Biochemist: What are we starting from?

Structural biologist: A bacterial UmuC domain-containing protein and a 94-residue minibinder.

Target: MFALFDCNCFYISCERVFNPSLEGKPVVVLSNNDGCIVARSPEAKALGIPMGAPYHKYKQQLQNAGAIALSSNYELYGDLSHRFYDVLFASVPEVEIYSIDECFLDLSGFAHLGTDGMMGFCSELREKILKWTGIPTGVGIASTNRQFRTIALRR

Starting binder: MDESDEDEREKRRLKRYFRMLLKFFEKVAERIYELVEKEDDEEGKKIVDMMDDRFLDAIEKYENGEIEADELLERAFREIDRVRQFLHELEEEQ

Backbone model:
């Protein structure tokens, strides 16, 4: 039994921690390497802005929608990511890192709590992450890690 | 705990964090290697080799004291962004 913790648009969430005015707006984060879009808020995704696209191709559409484009702030993302994982490592014996946005927790040692108990544990951990980092997370439970994307999208 | 003890503890946590970032990078790179070998894409192989070389070089320089943790973090995230974008490009070609 696994829990998938997903920051969902991690770079965007980091930027929103220190700039609440970004909430609810289309936001994109641009690569420091080539100015391509490396993160999209849900609002920007809803505008049809593709991941990986060059910003200049979508600049007018984004500006017309009142969107905000930010350069990557690796110091911020690294600091919040590091704090996020410190909370996880303090709370569970095994964490598997899948991406900057996602990780799996092995819940085998918590099976005695039942499904409801494991969901309660994950909910408390999610709230602790939010308190300590300001990063909202989605969490899902599955029998295998191959289905993590389906579960994460359900919240 | 005084500030000196906290600084050493923070350095140990940061070092563990960088090792995890390398592990994530290598998982993405492994997927790229599978794709480029399957397609016999020699240019793609050279590209991911250079990303890997730059990441490992940055770690070595940090361990030798040639760069500080902030610069290692910057370089690590640049390579992570590059490797993720390259994988995305390769998957779009399919």
């Amino acid at each position: 039994m696994f829990a998938l913790f997903d920051c969902n648009c991690f770079y965007i969430s980091c930027e929103r921690v220190f700039n609440p005015s970004l909430e609810g707006k289309p936001v994109v984060v641009l690569s420091n390497n080539d100015g391509c879009i490396v993160a999209r808020s849900p609002e920007a995704k809803a505008l049809g802005i593709p991941m990986g696209a060059p910003y200049h191709k979508y600049k007018q559409q984004l500006q017309n929608a009142g969107a905000i484009a930010l350069s990557s702030n690796y110091e911020l993302y690294g600091d919040l990511s590091h704090r996020f994982y410190d909370v996880l490592f303090a709370s569970v014996p095994e964490v598997e890192i899948y991406s900057i946005d996602e990780c799996f927790l092995d819940l085998s040692g918590f099976a005695h709590l039942g499904t409801d108990g494991m969901m309660g544990f994950c909910s408390e951990l999610r709230e602790k992450i939010l308190k300590w980092t300001g990063i909202p997370t989605g969490v899902g439970i599955a029998s295998t890690n191959r289905q993590f994307r389906t579960i994460a999208l359900r919240r | 705990m005084d500030e000196s003890d906290e600084d050493e503890r923070e350095k140990r946590r940061l070092k563990r964090y960088f090792r995890m970032l390398l592990k994530f990078f290598e998982k993405v790179a492994e997927r790229i290697y599978e794709l480029v070998e399957k397609e016999d894409d020699e240019e793609g192989k050279k590209i991911v080799d250079m990303m890997d070389d730059r990441f490992l070089d940055a770690i070595e320089k940090y361990e030798n004291g040639e760069i500080e943790a902030d610069e290692l973090l910057e370089r690590a995230f640049r390579e992570i962004d590059r490797v993720r974008q390259f994988l995305h490009e390769l998957e779009e070609e399919q």

The binder's helix 1 lies against target His82, Phe89 and Ile97, while helix 3 covers target Tyr11, Tyr74 and Ile100. Every structure and outcome here is computed, with no laboratory measurement behind it. Mutated residues always belong to the binder, and the partners named for them belong to the target.

Biochemist: The first trial changes Tyr17 to Ile, Phe77 to Leu and Arg78 to Glu. What do those residues touch?

Structural biologist: Tyr17, in helix 1, hydrogen-bonds to Ser81 and meets His82. In helix 3, Phe77 nestles among Tyr11, Tyr74, Tyr77, Gly78 and Ile100, and Arg78 leans on Tyr74. Predicted binding is weaker. No reliable pose emerges, so the cause is unclear.

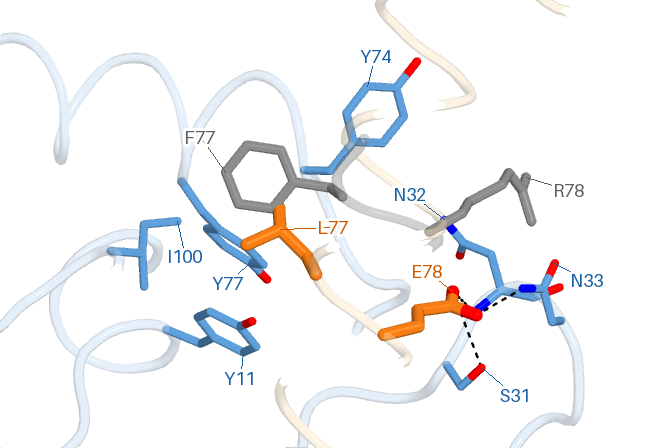
Phe77 to Leu and Arg78 to Glu near target Tyr11, Tyr74 and Ile100, with old side chains gray, new ones orange and target residues blue. Dashes in these pictures mark polar contacts in a single prediction; a bond that most other predictions lack is treated as absent in the text.

Biochemist: What about Tyr17 to Arg, Phe24 to Glu and Arg82 to Lys?

Structural biologist: Besides Tyr17, that involves Phe24, which rests on Ile97, Tyr98 and Ser99, and Arg82, which hydrogen-bonds to Asn33. Computed binding goes down. The placement is uncertain, but replacing two interface rings with charges may be costly.

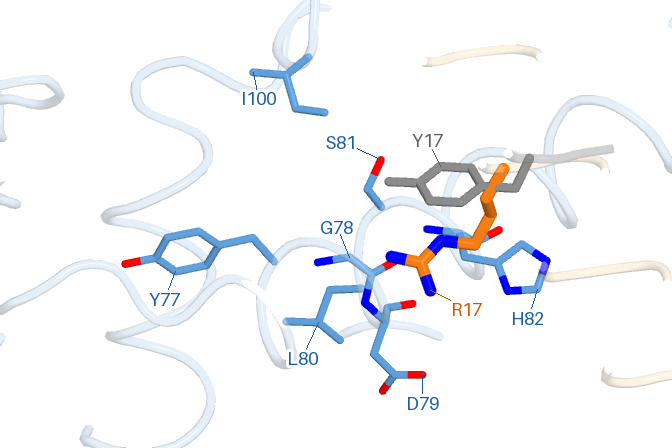
Tyr17 to Arg near target Ser81 and His82, overlaid on the earlier pose.

Biochemist: And Arg13 to Ala, Tyr17 to Glu and Glu74 to Asp?

Structural biologist: Arg13 forms a salt bridge with Asp86, Tyr17 sits at Ser81, and Glu74 touches target Tyr74. This is a poorer predicted binder, without a dependable pose. Losing the bridge while adding an acid nearby could contribute.

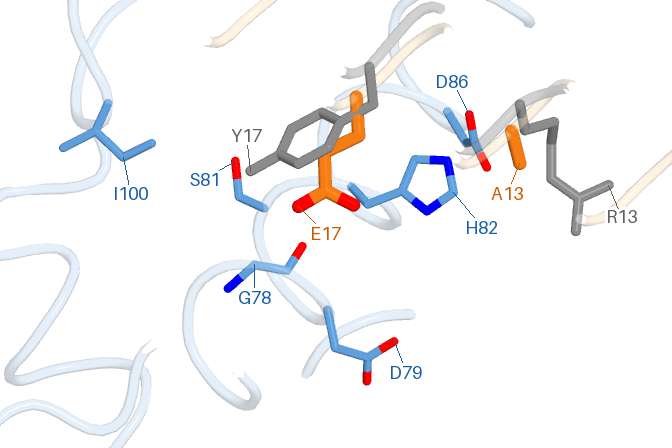
Tyr17 to Glu and Arg13 to Ala near target Ser81, His82 and Asp86, overlaid on the earlier pose.

Biochemist: Next come Asp70 to Ile and Glu74 to Ala.

Structural biologist: Both are in helix 3, Asp70 close to the like charge of Glu75, and Glu74 against Tyr74. Predicted affinity increases greatly, making this the current lead. Ile70 and Ala74 both meet Glu75, and binder Ile80 reaches Ile100. Removing acids from an acidic neighborhood probably eases repulsion, although binder Glu71 now approaches Glu75.

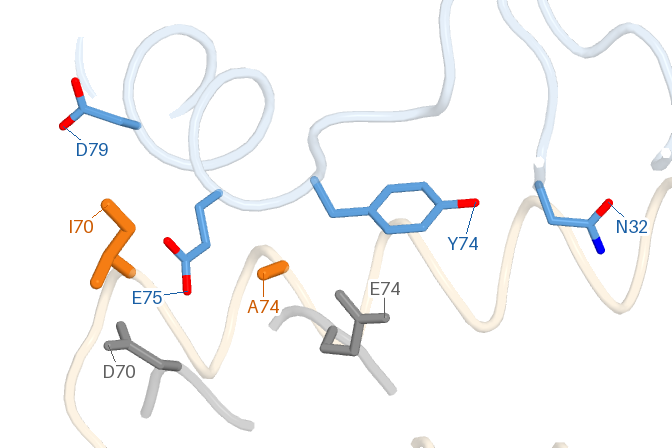
Glu74 to Ala and Asp70 to Ile beside target Tyr74, Glu75 and Asp79.

Biochemist: On that lead, what happens with Met20 to Pro and Arg78 to Glu?

Structural biologist: Met20 spreads across Tyr85, Phe89 and Val95 through Ile97, while Arg78 lies on Tyr74. Predicted binding is much weaker, and the binder cannot be placed with confidence. Proline may disrupt helix 1, and glutamate brings negative charge back to helix 3.

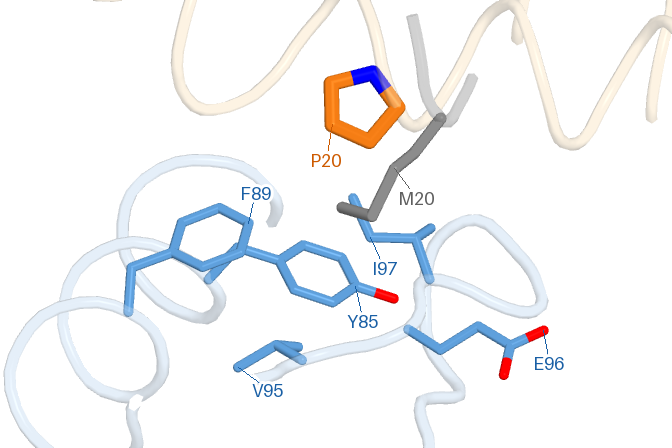
Met20 to Pro near target Tyr85, Phe89 and Ile97.

Biochemist: How about Arg16 to Lys with Phe77 to Ile?

Structural biologist: Arg16 contacts Phe89 and hydrogen-bonds to the Pro93 backbone; Phe77 occupies its largely aromatic pocket. Computed binding drops sharply. No trustworthy pose remains, but branched isoleucine may fill that pocket less well than a flat ring.

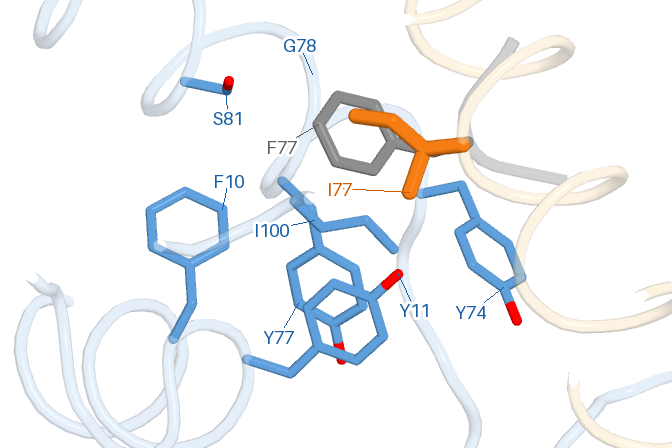
Phe77 to Ile among target Phe10, Tyr11, Tyr74 and Ile100.

Biochemist: Take Leu14 to Ala, Tyr17 to Ile and Lys23 to Arg, all in helix 1.

Structural biologist: Leu14 rests on His82, and Lys23 grazes Glu96. Tyr17 hydrogen-bonds to Ser81 and now contacts Tyr85, Phe89 and Ile97. The variant is a better predicted binder and becomes the current lead. Ala14 hardly reaches His82, Ile17 fits against His82, Tyr85 and Phe89, and Arg23 makes a salt bridge with Glu96. Nonpolar packing and charge pairing may both help. Ile17 also appeared in the first trial, so a losing combination need not condemn each member.

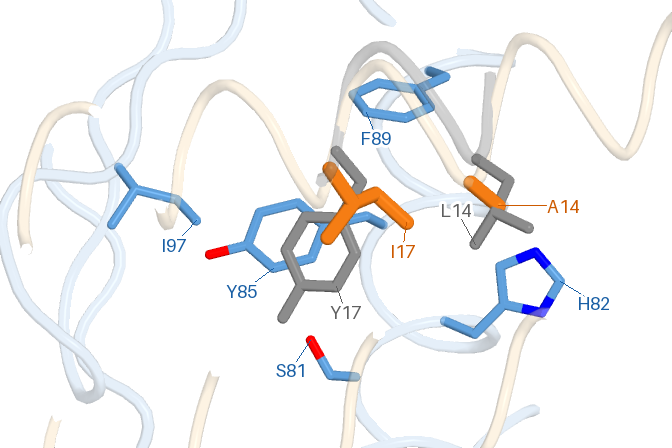
Tyr17 to Ile and Leu14 to Ala near target His82, Tyr85 and Phe89.

Biochemist: What of Ala14 to Thr, Arg16 to Ser and Arg78 to Trp?

Structural biologist: Ala14 skims His82, Arg16 reaches Phe89 and Pro93, and Arg78 meets Tyr74. Predicted affinity decreases steeply, leaving no credible pose. Serine is probably too short to replace arginine's contacts, and tryptophan may crowd the interface, but these effects cannot be separated.

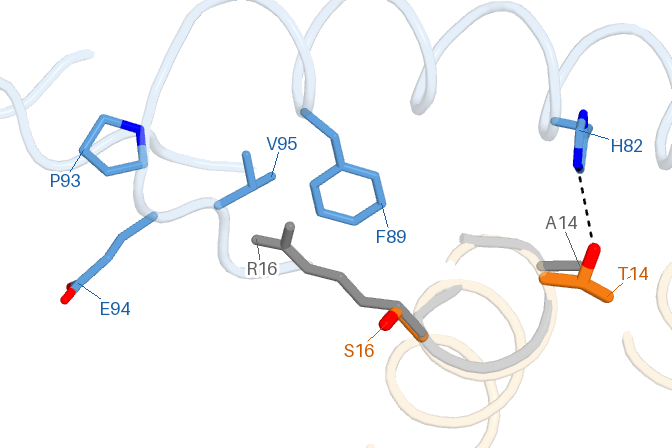
Arg16 to Ser and Ala14 to Thr near target His82, Phe89 and Pro93.

Biochemist: Then Lys27 to Arg and Gln85 to Leu?

Structural biologist: Lys27 has no lasting partner in this lead. Gln85, in helix 3, touches Cys36 and hydrogen-bonds to the Gly52 backbone. The pair is predicted to strengthen binding and is carried forward. Arg27 hydrogen-bonds to the Tyr98 backbone, Leu85 settles against Cys36, Val38 and Gly52, and binder Arg84 gains a hydrogen bond to the Val38 backbone. Leucine plausibly suits that nonpolar patch, while arginine offers exposed backbone several hydrogen-bond donors.

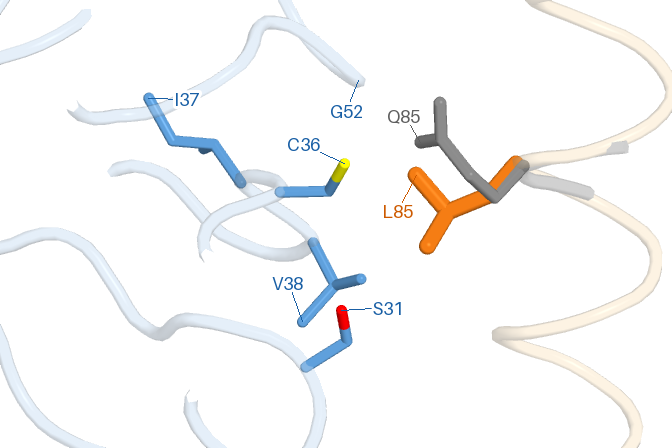
Gln85 to Leu beside target Cys36, Val38 and Gly52.

Biochemist: What follows from Met20 to Gly, Ile70 to Tyr and His88 to Ile?

Structural biologist: Met20 covers the patch around Phe89, Ile70 meets Glu75 and Asp79, and His88 touches Gly52 while hydrogen-bonding to the Met51 backbone. Computed binding goes up, and all three join the current lead. Tyr70 keeps the same partners, Ile88 lies against Met51, and Gly20 just brushes Ile97. Binder Ile17 now reaches Ile97, though Arg23 loses its salt bridge. Repacking may compensate for the missing methionine, but the contacts don't fully explain the gain.

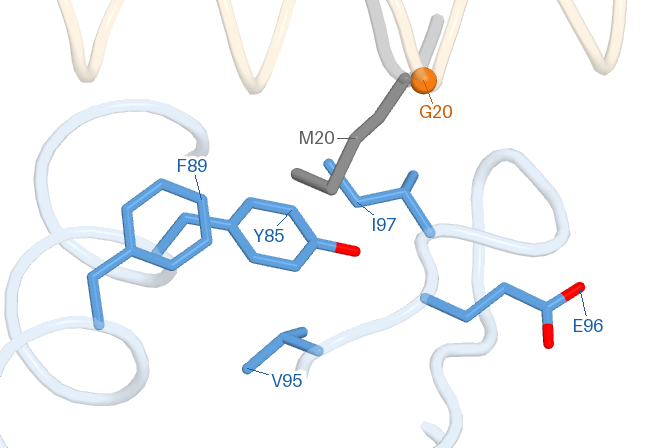
Met20 to Gly near target Tyr85, Phe89 and Ile97.

Biochemist: Consider Tyr70 to Phe, Ala74 to Pro and Ile88 to Trp.

Structural biologist: Tyr70 lies on Glu75 and Asp79, Ala74 on Tyr74 and Glu75, and Ile88 on Met51. Predicted binding is about the same, so the lead stays. Phe70 loses steady contact, while Pro74 adds Gly78 and Trp88 adds Gly52. Gains and losses may cancel.

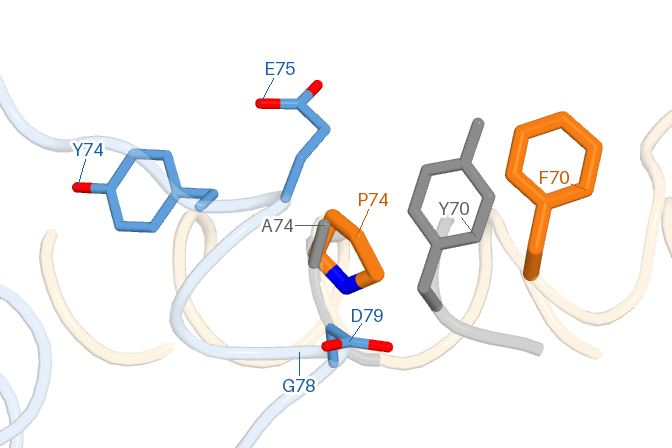
Ala74 to Pro and Tyr70 to Phe near target Tyr74, Glu75, Gly78 and Asp79.

Biochemist: And Phe24 to Gln, Phe77 to Leu and Arg78 to Lys?

Structural biologist: Phe24 now rests on Ser99, Phe77 is in its pocket, and Arg78 is against Tyr74. This is a far poorer predicted binder. The pose is unreliable, though losing a ring from each contacting helix is a plausible cause.

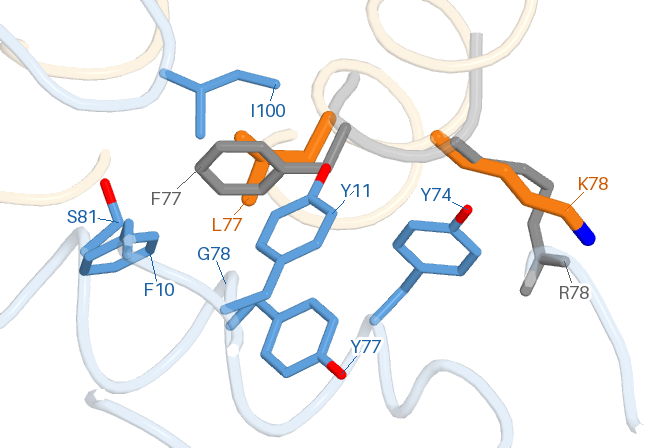
Phe77 to Leu and Arg78 to Lys near target Tyr11, Tyr74 and Ile100, overlaid on the earlier pose.

Biochemist: What about Lys46 to Arg and Asn64 to Arg?

Structural biologist: Both sit in helix 2, without steady target contacts. Computed binding is essentially unchanged, and neither is kept. The arginines find no partners either, which probably explains it.

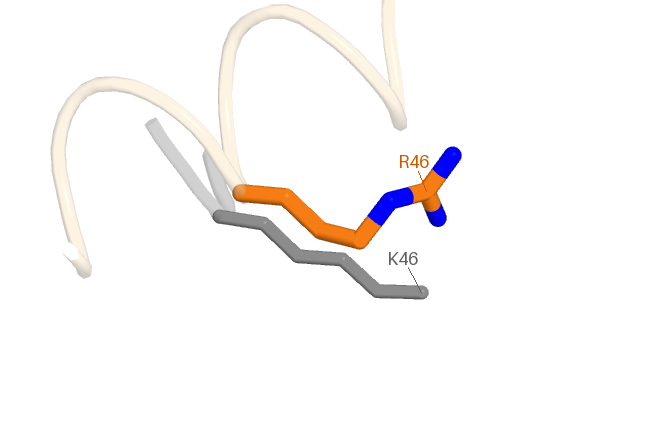
Lys46 to Arg, with no target residue close enough to draw.

Biochemist: Now Leu21 to Asp, Phe77 to Tyr and Ile88 to Tyr.

Structural biologist: Leu21 grazes Ile97, Phe77 fills the pocket by Tyr11, and Ile88 touches Met51. Predicted affinity decreases greatly. The binder shifts: Tyr77 only brushes Tyr11, Asp21 and Tyr88 have no steady partners, and Arg16 and Arg84 lose their hydrogen bonds to the target backbone. The pocket may not accommodate a hydroxyl, or a charge near Ile97 may be unfavorable.

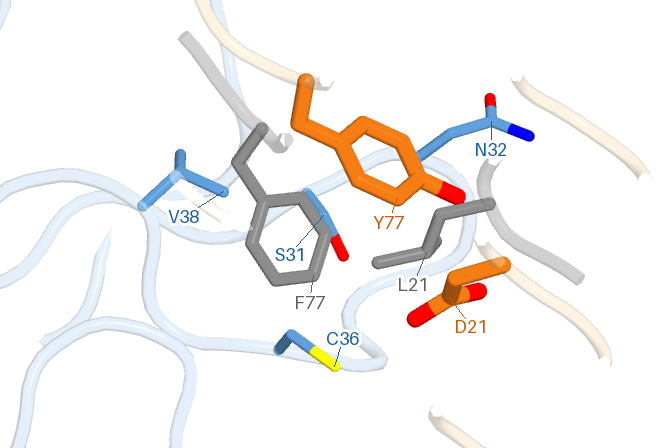
Phe77 to Tyr and Leu21 to Asp with target Ser31, Asn32, Cys36 and Val38, the old binder overlaid on the new pose.

Biochemist: What about just Phe24 to Gln and Phe77 to Leu?

Structural biologist: Those are the rings on Ser99 and in the pocket. Predicted binding is far weaker, again with no convincing pose. The earlier Arg78 to Lys mutation is therefore not needed for the loss, though which ring matters more remains open.

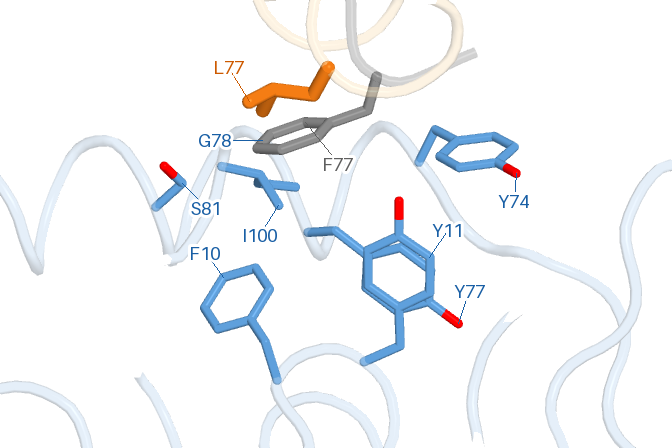
Phe77 to Leu among target Phe10, Tyr11, Tyr74 and Ile100.

Biochemist: And Ala14 to Gly, Arg16 to His and Leu21 to Tyr?

Structural biologist: Ala14 and Leu21 lightly touch His82 and Ile97, respectively, and Arg16 engages Phe89 and Pro93. Predicted affinity holds roughly level, so the lead is retained. Gly14 loses contact, and His16 keeps Phe89 without the Pro93 hydrogen bond. Tyr21 meets Ile97 and hydrogen-bonds to Ser81, perhaps offsetting those losses.

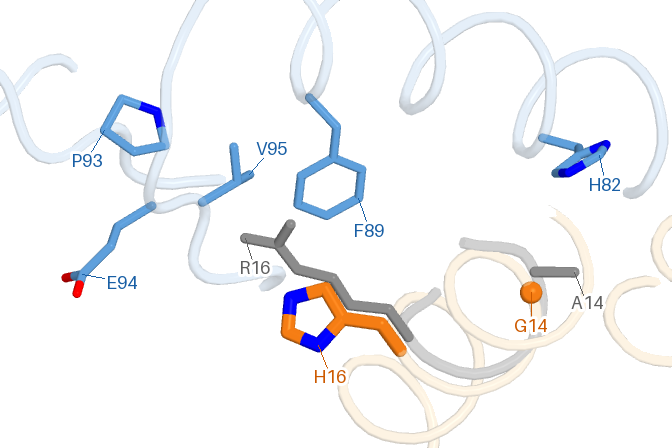
Arg16 to His and Ala14 to Gly near target His82, Phe89 and Pro93.

Biochemist: How do Phe24 to Glu and Asp81 to Ala fare?

Structural biologist: Phe24 lies on Ser99, while Asp81, in helix 3, hydrogen-bonds to Tyr11 and Tyr74 and touches Val38. They are predicted to weaken binding severely. No firm pose results, but alanine cannot make those hydrogen bonds, and glutamate is a poor substitute for a nonpolar ring.

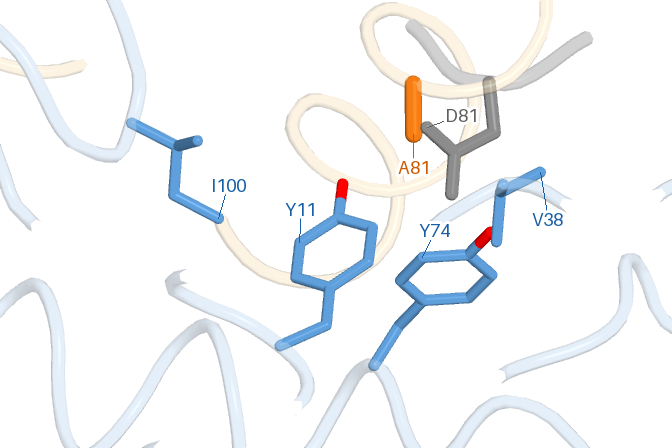
Asp81 to Ala near target Tyr11, Val38 and Tyr74.

Biochemist: What about Ala14 to Trp, Phe24 to Leu and Arg84 to Ile?

Structural biologist: Ala14 grazes His82, Phe24 contacts Ser99, and Arg84 hydrogen-bonds to the Val38 backbone. Computed binding goes down. Trp14 spreads over His82, Tyr85 and Phe89, Leu24 keeps Ser99, and Ile84 only skims Arg154, which forms a salt bridge with binder Asp81. However, Ile17 loses His82, Arg27 stops packing against Tyr98, and Tyr70 loses Glu75. Those losses, with the missing Val38 hydrogen bond, may outweigh the additions.

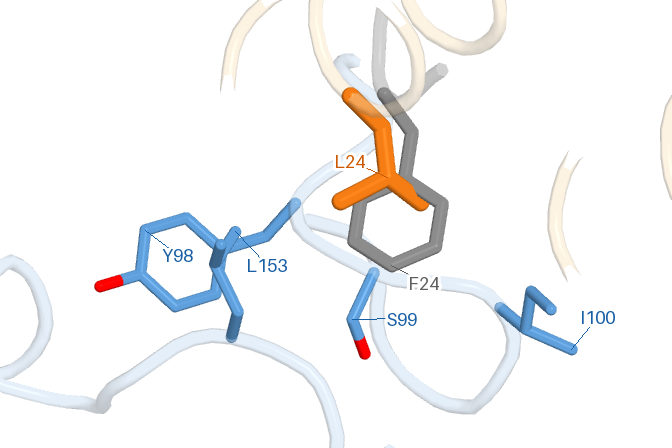
Phe24 to Leu near target Tyr98, Ser99 and Ile100.

Biochemist: Which design comes out best overall?

Structural biologist: The lead from the tenth trial, a far better predicted binder than the start, with a confidently modelled interface. It carries Ala14, Ile17, Gly20, Arg23, Arg27, Tyr70, Ala74, Leu85 and Ile88.

Final binder: MDESDEDEREKRRAKRIFRGLLRFFERVAERIYELVEKEDDEEGKKIVDMMDDRFLDAIEKYENGEIEAYELLARAFREIDRVRLFLIELEEEQ

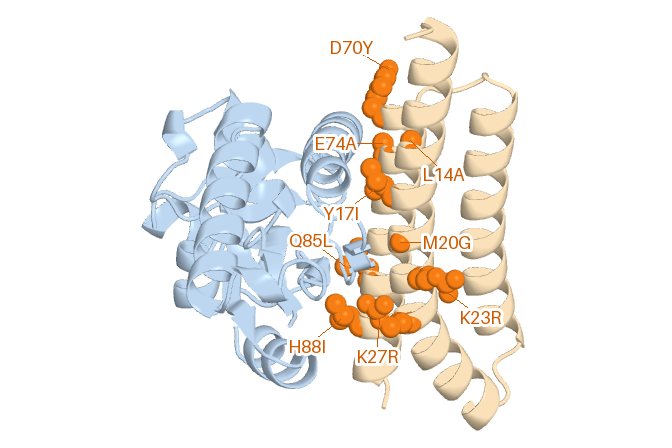
The final complex, with the target pale blue, the binder pale orange and side chains that differ from the start as orange spheres.

Biochemist: So what does this target want from a binder?

Structural biologist: Mutations always came in groups, so individual preferences are inferences. On helix 3, the predictions favor Phe77 in the pocket around target Tyr11, Tyr74 and Ile100, with Asp81 hydrogen-bonding to those tyrosines. They favor uncharged residues at binder positions 70 and 74, beside target Glu75, and nonpolar ones at 85 and 88, facing Val38 and Met51. On helix 1, they favor Ile17 against target Tyr85, Phe89 and Ile97, Phe24 on Ser99, and Arg13 paired with Asp86. Binder arginines at 16, 27 and 84 hydrogen-bond to the target backbone, though a variant with His16 is tolerated.

The predictions argue against acids facing target Glu75, charges at binder position 17 and proline at 20. They also discourage replacing binder Phe24, Phe77 or Arg78, since every variant that does so has weaker computed binding.